Mutating a minibinder against a Roseivirga DUF1801 protein

The target is a DUF1801 domain-containing protein from an uncultured Roseivirga species, and the chain used here may be just one domain of it. The binding site spans several strands and their neighbouring loops.

Target sequence: MQPNSQQVIDFLDQAQHPLRSEIDYLRNIINNSAPELTEHIKWNAPSFMLNGDDCITFNLPPNQKTIRLVFHQGAKKKEQPSARFISDTPDWFKWATNDRAVVTFSSKEDIKSKEEQIITLIKEWVSKN

Starting binder, a helical chain of 63 residues: ETIQDRYIKFLVKNADKEVQKGPDSISEYLRYAKIVLDEENFKKFKEKLEKKYGPEEVKEYLQ

The two are predicted to dock like this:
Amino acid sequence: MQPNSQQVIDFLDQAQHPLRSEIDYLRNIINNSAPELTEHIKWNAPSFMLNGDDCITFNLPPNQKTIRLVFHQGAKKKEQPSARFISDTPDWFKWATNDRAVVTFSSKEDIKSKEEQIITLIKEWVSKN
Amino acid sequence: ETIQDRYIKFLVKNADKEVQKGPDSISEYLRYAKIVLDEENFKKFKEKLEKKYGPEEVKEYLQ
């Protein structure tokens, strides 16, 4: 986890994304909520691994106006669960499949308004992986 | 040429890297691409991959 943070910092320094402070704010939330995760760069964005398999990955759309977090189960899971992987999720936690969901943020205020719920979702997602 | 068309080309270039890592890597990446692209743009992305790798190979990766 900690050794790969410099890789992510270097990547973000070079990327010069206009929402860099928002990206860092979310990275801090994830790292504090689930310290067992290891951070690295995957698919040109910060990504968080549990036991060598990614489960939370940033998506940085090219218009650079939003930041997305993709909750997923990485490469190991091949069969779709019969029900949503976690329950009682807010309507902005957009399910794509039973084991993949996307959250979109447009500002730091947007992140802060969702912060307590995001912390809970991260902890639940990671605990069930 | 739109911003989305450039993004699709970028995603195809990344798919090439994942193919080289092996079938689990490209399959994981395609599931990600399907989530982050809307249906229309995923179809364009898939068509570009099919032209490059063949429809049967892409079908296998998407399983």

All structures and effects on binding described here come from computation, and none from an experiment.

On the target, the strands supply Lys42, Asn59, Arg68, Val70, Ala96 and Arg100, while the loops supply Trp43, Asn44, Pro62, Gly74 and Ala75. The binder meets them with Ile3, Tyr7 and Phe10 on its first helix and Glu28, Tyr29, Arg31, Tyr32, Ile35 and Val36 on its second. Every mutation is in the binder, and each mutant is compared with the parent sequence, the best design up to that point.

The binder carrying Arg31→Gln + Val36→Trp is predicted to underperform the parent sequence. In the parent, Arg31 hydrogen-bonds to the backbone of target Gly74 and lies against Arg100, while Val36 rests on target Asn59 and bonds to Arg68 through its backbone. The mutant cannot be placed with confidence. Tryptophan may be too bulky for the space valine fills, but the two mutations cannot be separated here.

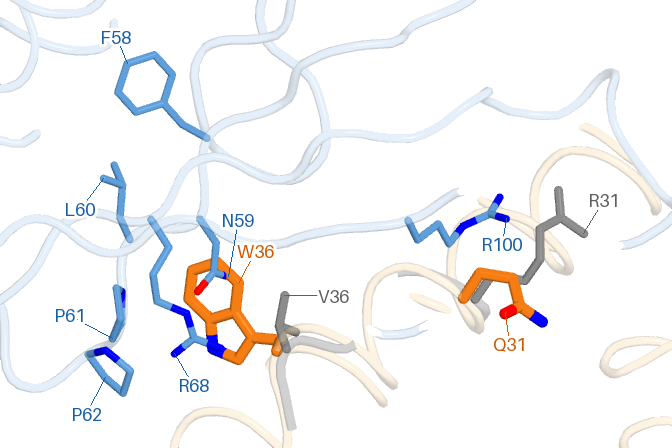
Arg31→Gln + Val36→Trp laid onto the parent's pose near target Asn59, Arg68 and Arg100, with old side chains gray, new ones orange and target residues blue. Each close-up shows one of several predicted models, with close polar atoms joined by dashes; a bond that most other predictions lack is treated as absent in the text.

The modelled interaction of the Ser25→Glu mutant keeps about the strength of the parent's. Neither side chain at this second-helix position touches the target consistently, and serine stays.

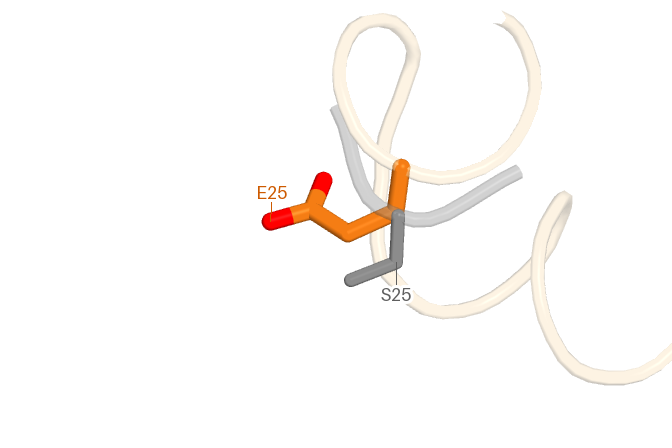
Ser25→Glu, with no target residue near enough to draw.

With Phe10→Met, affinity is expected to increase. Both side chains pack against target Asn44, but binder Asn14, a turn further along the first helix, now hydrogen-bonds to that residue too. The slimmer, more flexible methionine may let the two asparagines meet. This mutant becomes the parent sequence.

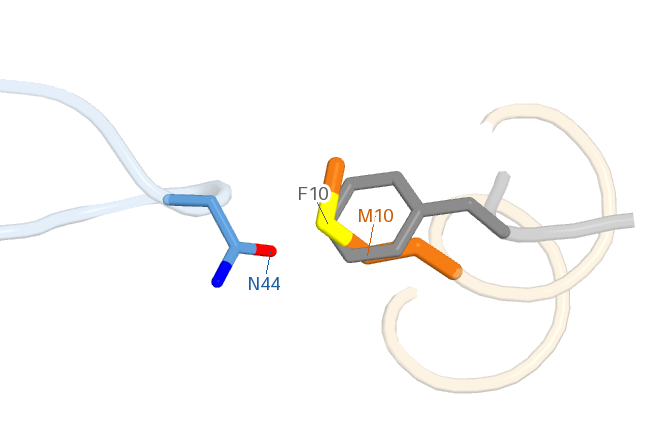
Phe10→Met beside target Asn44.

The Glu28→Asn mutant is predicted to outperform the parent. Glutamate forms a salt bridge with target Lys42, touches Trp43 and bonds to the backbone of Ala75, but it also sits near the negative Asp53. Asparagine gives these up, stays against Gly74 and Ala75, and hydrogen-bonds to Arg100. Binder Asn14 also gains contact with target Trp43. A short, neutral polar group seems to be worth more here than the salt bridge, and Asn28 is carried forward.

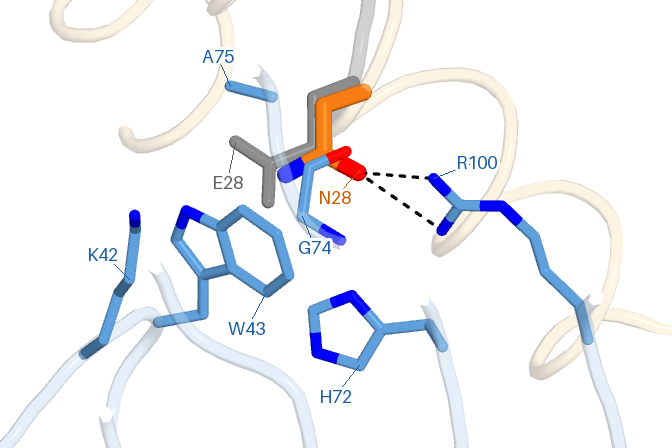
Glu28→Asn among target Lys42, Trp43, Gly74, Ala75 and Arg100.

The Tyr29→Met mutant loses much of the parent's computed binding strength. Tyrosine packs against target Trp43, whereas methionine finds no lasting contact and the binder adopts a different pose. In this background the ring may help hold the second helix in place, so it is retained.

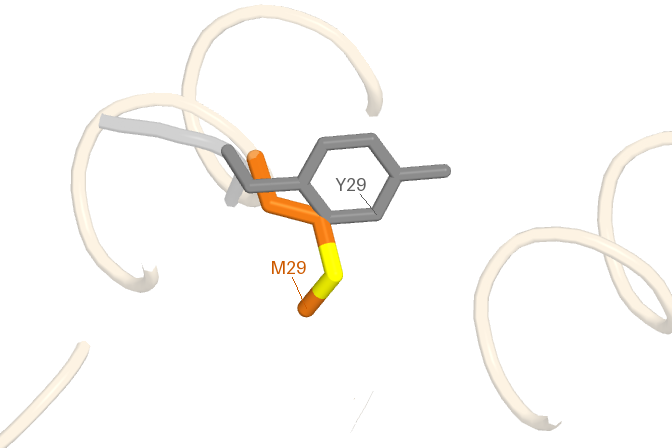
Tyr29→Met with the old binder laid onto the new pose and no target residue close enough to show.

With Met10→Trp + Tyr32→Trp, predicted affinity falls steeply. Trp10 reaches target Trp43 as well as Asn44, but binder Asn14 loses its contacts with both. Tyr32 packs against target Trp43, Asn59 and Val70 and hydrogen-bonds to Asn59 and the backbone of Phe58, while Trp32 keeps only the packing on Trp43 and Val70. The larger rings cost hydrogen bonds on both helices, and either mutation could be responsible.

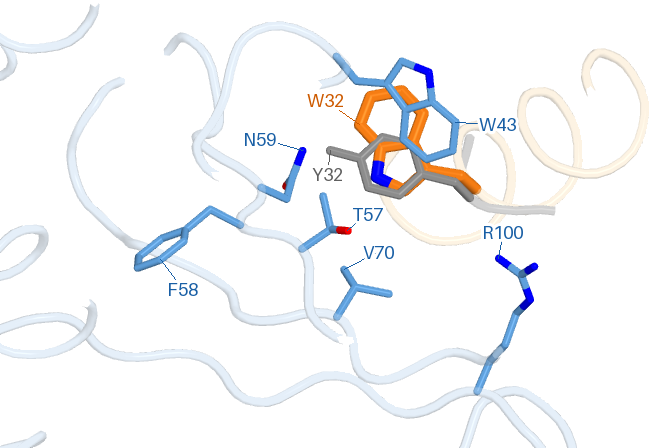
Tyr32→Trp among target Trp43, Phe58, Asn59 and Val70.

The binder carrying Asp24→Glu + Ile35→Val + Val36→Leu is predicted to bind far more weakly than the parent. Position 24 only grazes target Ala75 either way, and Leu36 repeats valine's contacts with Asn59 and Arg68. The shorter Val35 still meets target Ala96 and Val102 but no longer reaches Arg100, and the pose shifts. These conservative substitutions may together spoil a close fit against the strands.

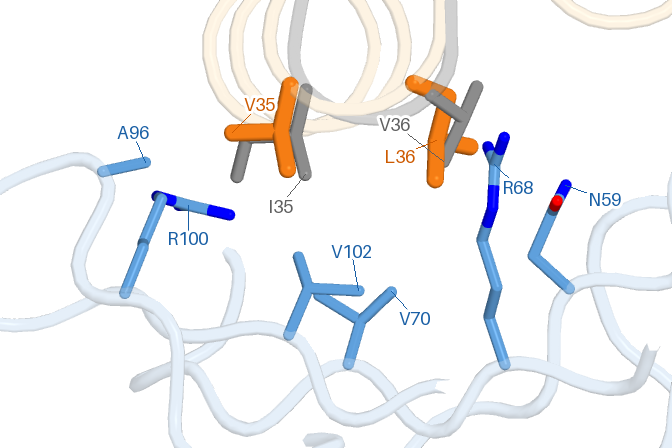
Ile35→Val + Val36→Leu facing target Asn59, Arg68, Ala96, Arg100 and Val102.

The modelled interaction of the Asn14→Gln mutant loses strength against the parent's. Glutamine still packs against target Trp43, but the hydrogen bond to Asn44 is gone. The extra methylene probably carries the amide past its partner.

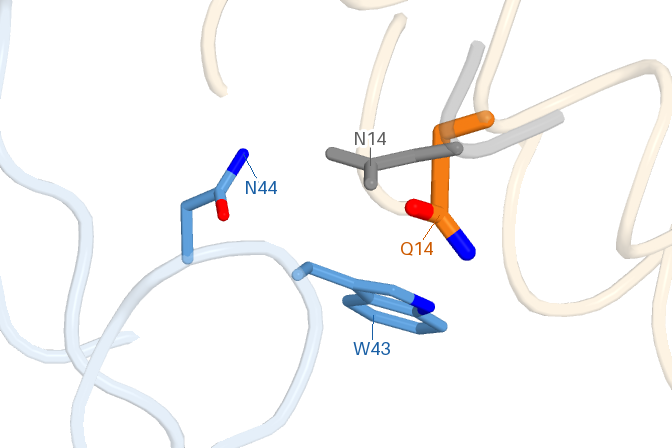
Asn14→Gln next to target Trp43 and Asn44.

With Glu18→Arg, affinity is expected to drop sharply. Glu18, on the first helix, both hydrogen-bonds to target Trp43 and packs against it, and the mutant has no reliable pose. Arginine cannot accept a hydrogen bond from the indole, and its positive charge may be unwelcome near target Lys42.

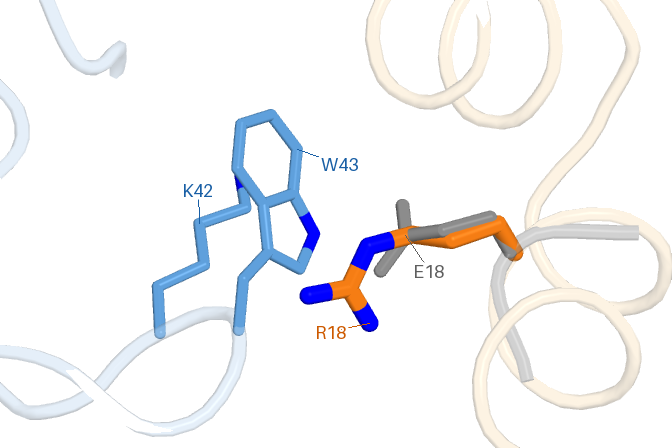
Glu18→Arg laid onto the parent's pose beside target Lys42 and Trp43.

The Tyr32→His mutant is predicted to fall far short of the parent, and its placement is uncertain. Histidine is shorter and lacks the hydroxyl, so it probably cannot both pack between target Trp43 and Val70 and reach Phe58 and Asn59. This single mutation shows how much the model relies on Tyr32.

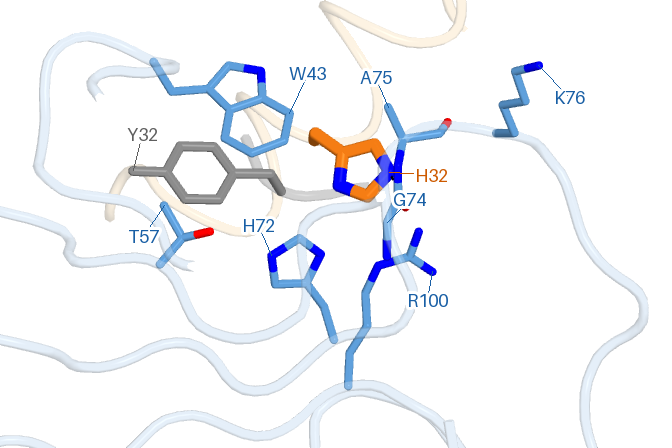
Tyr32→His with target Trp43, Thr57, His72 and Arg100 around it.

The Ser25→Glu + Arg31→Lys mutant gains computed strength over the parent. Position 25 only brushes target Ala75 before and after, and Lys31, like arginine, lies against the similarly charged Arg100. The contacts do not explain the gain. Glu25 alone was neutral, but in an earlier parent, so the credit cannot safely go to lysine. Both mutations are kept.

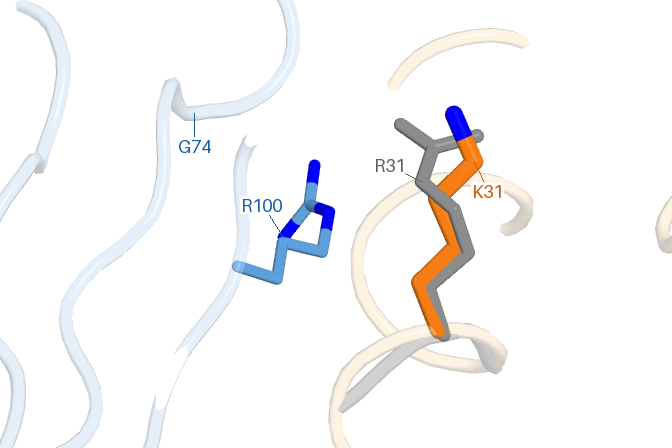
Arg31→Lys near target Gly74 and Arg100.

With Gln20→Lys, predicted affinity stays about the same. Neither residue at this first-helix position engages the target, and the parent is unchanged.

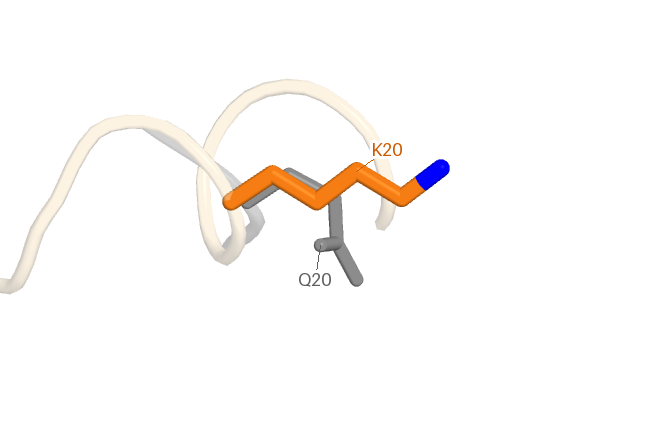
Gln20→Lys, with no target residue in drawing range.

The binder carrying Ile26→Ala + Tyr29→Met + Lys31→Gln is predicted to outperform the parent. Position 26 stays clear of the target. Gln31 keeps the packing against target Arg100 without the like charge, a plausible benefit that is not tested alone. Met29 this time holds on to target Trp43, so its earlier effect appears to depend on the surrounding sequence. All three mutations enter the parent sequence.

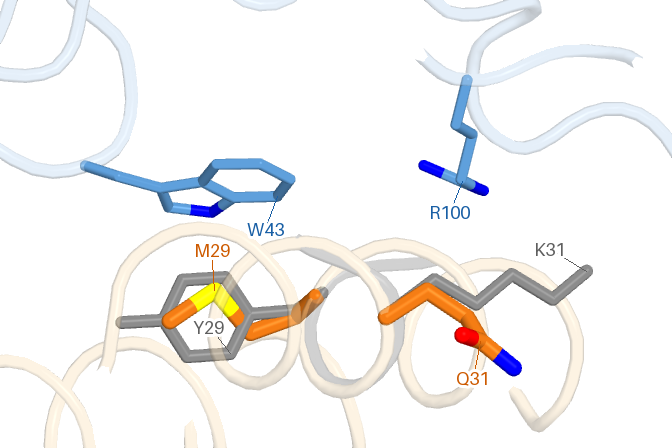
Tyr29→Met + Lys31→Gln beside target Trp43 and Arg100.

The modelled interaction of the Asn41→Ser mutant is about as strong as the parent's. The position lies on the third helix, off the interface with either side chain, and the mutation is not adopted.

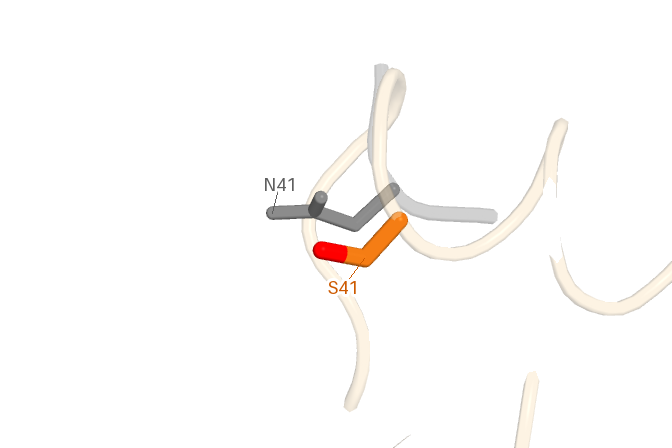
Asn41→Ser, too far from the target for any of its residues to appear.

With Glu1→Met + Gln4→Arg + Asn41→Ser, affinity will probably stay put. Positions 1 and 41 make no persistent target contact, and Arg4 loses glutamine's faint touch on target Pro62. Binder Tyr32 picks up a contact with target Thr57 to no evident benefit, so the parent stands.

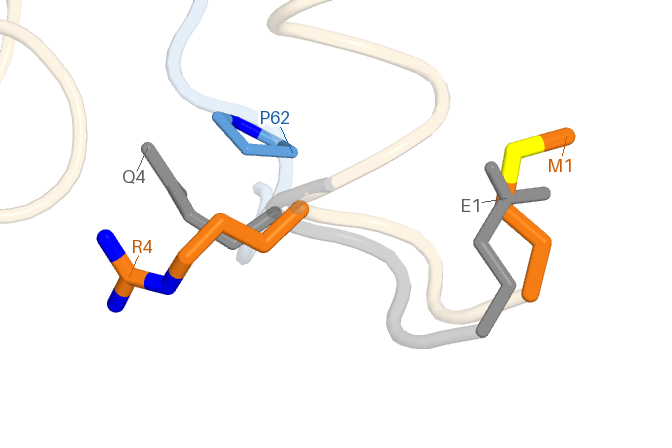
Glu1→Met + Gln4→Arg, shown with target Pro62.

The Glu25→Ile mutant is predicted to bind much more poorly than the parent, and no dependable pose emerges. Glu25 only skims target Ala75, so lost contacts do not account for this. A branched, hydrophobic residue may disturb the second helix at a place where serine and glutamate both fit.

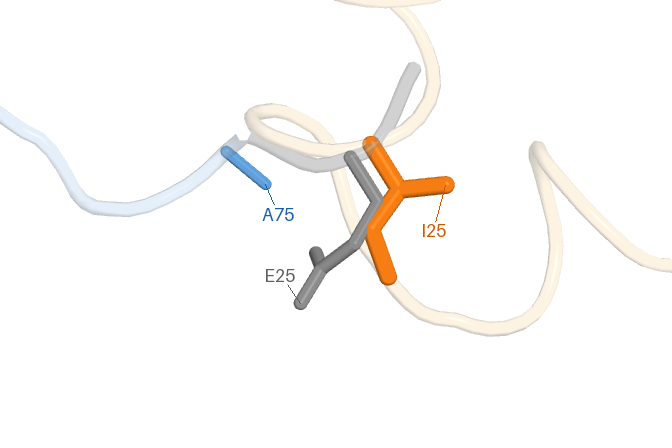
Glu25→Ile laid onto the parent's pose near target Ala75.

The Gln4→Arg + Asp5→Glu mutant loses a great deal of computed strength. The pose shifts, and Arg4 lies against target Gln80 instead of near Pro62, while position 5 remains out of contact. Arg4 was tolerated with other partners, so Glu5 or the combination may be the cause, although the contacts do not show how.

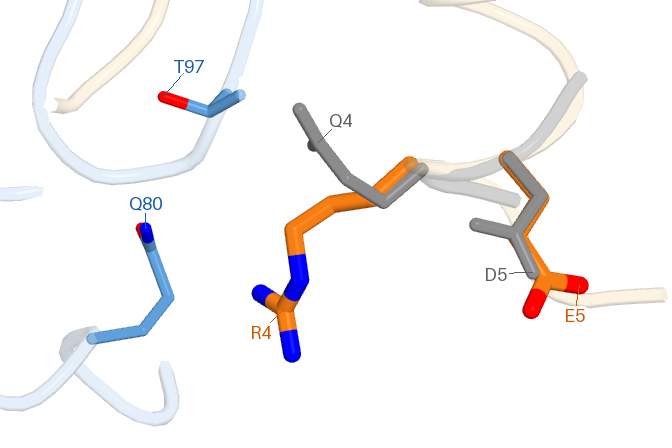
Gln4→Arg + Asp5→Glu with the old binder laid onto the new pose, near target Gln80 and Thr97.

With Tyr7→His + Asp24→Gly + Asn28→Leu, affinity is expected to decrease greatly. His7 packs against target Pro61 and Pro62 but lacks tyrosine's hydrogen bond to Asn59. Gly24 loses a glancing contact with target Lys77 and may loosen the helix. Leu28 adds packing on target Trp43 and His72 but cannot hydrogen-bond to Arg100, and binder Ile3 newly touches target Asn63. The added packing does not appear to repay the lost polar contacts, though no single mutation can be blamed.

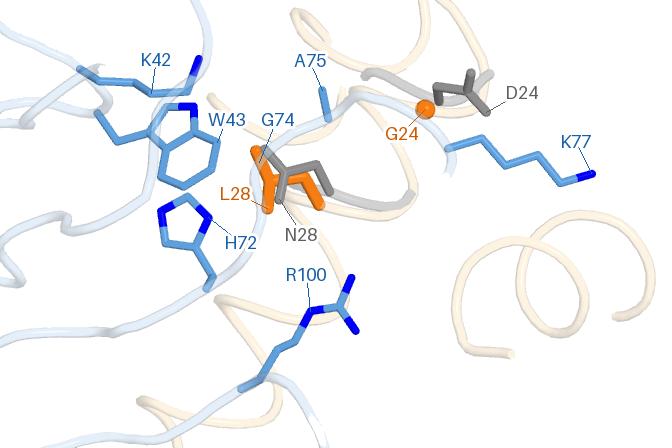
Asp24→Gly + Asn28→Leu near target Trp43, His72, Ala75, Lys77 and Arg100.

The binder carrying Lys44→Ile + Glu60→Lys roughly matches the parent in predicted binding. These positions, on the third and fourth helices, stay away from the target before and after, and neither mutation is kept.

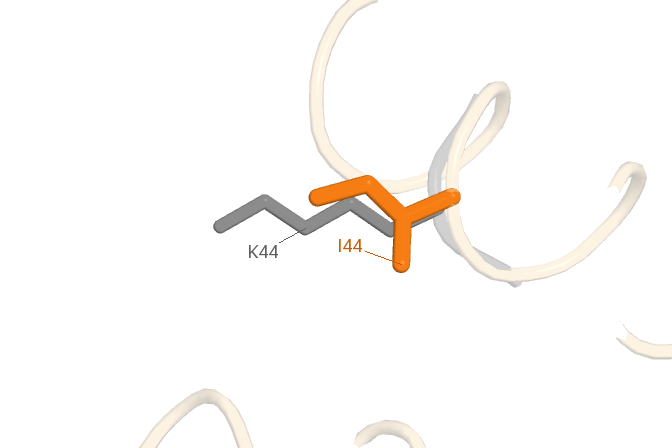
Lys44→Ile, with no target residue nearby to draw.

The best design overall combines Phe10→Met + Ser25→Glu + Ile26→Ala + Glu28→Asn + Tyr29→Met + Arg31→Gln. It is predicted to bind far better than the starting binder, with a confidently modelled interface.

Final sequence: ETIQDRYIKMLVKNADKEVQKGPDEASNMLQYAKIVLDEENFKKFKEKLEKKYGPEEVKEYLQ

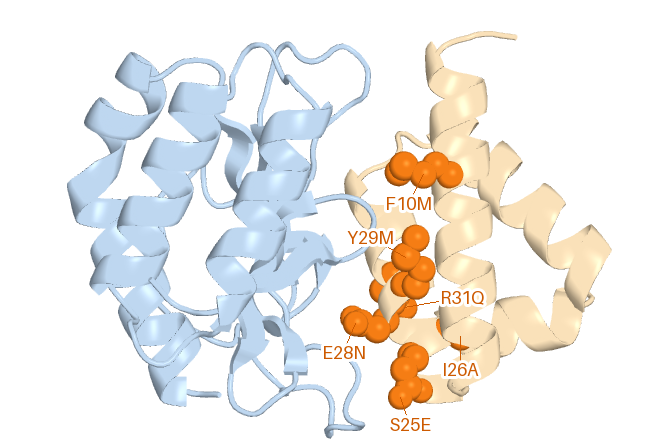
The whole final complex, with the target pale blue, the binder pale orange and the side chains that differ from the start as orange spheres.

The predictions favor a binder that surrounds target Trp43 and Asn44 while reaching across to Asn59 and Arg100. On the first helix, that means a flexible methionine at 10, a short amide at 14 for Asn44 and a glutamate at 18 to accept a hydrogen bond from Trp43. Ile3 and Tyr7 cover target Pro62, with the tyrosine also bonding to Asn59. On the second helix, Tyr32 is central because it combines ring packing with hydrogen bonds. Neutral amides at 28 and 31 suit target Arg100, Ile35 and Val36 fit against the strands, and position 29 takes tyrosine or, in a suitable background, methionine against Trp43.

The models argue against a longer amide at 14, arginine at 18, isoleucine at 25 and histidine at 32. Combinations that put tryptophan at 10, 32 or 36, resize 35 and 36, or trade hydrogen bonds for packing also fare poorly. The mutations tried at 20, 41, 44 and 60 make little predicted difference.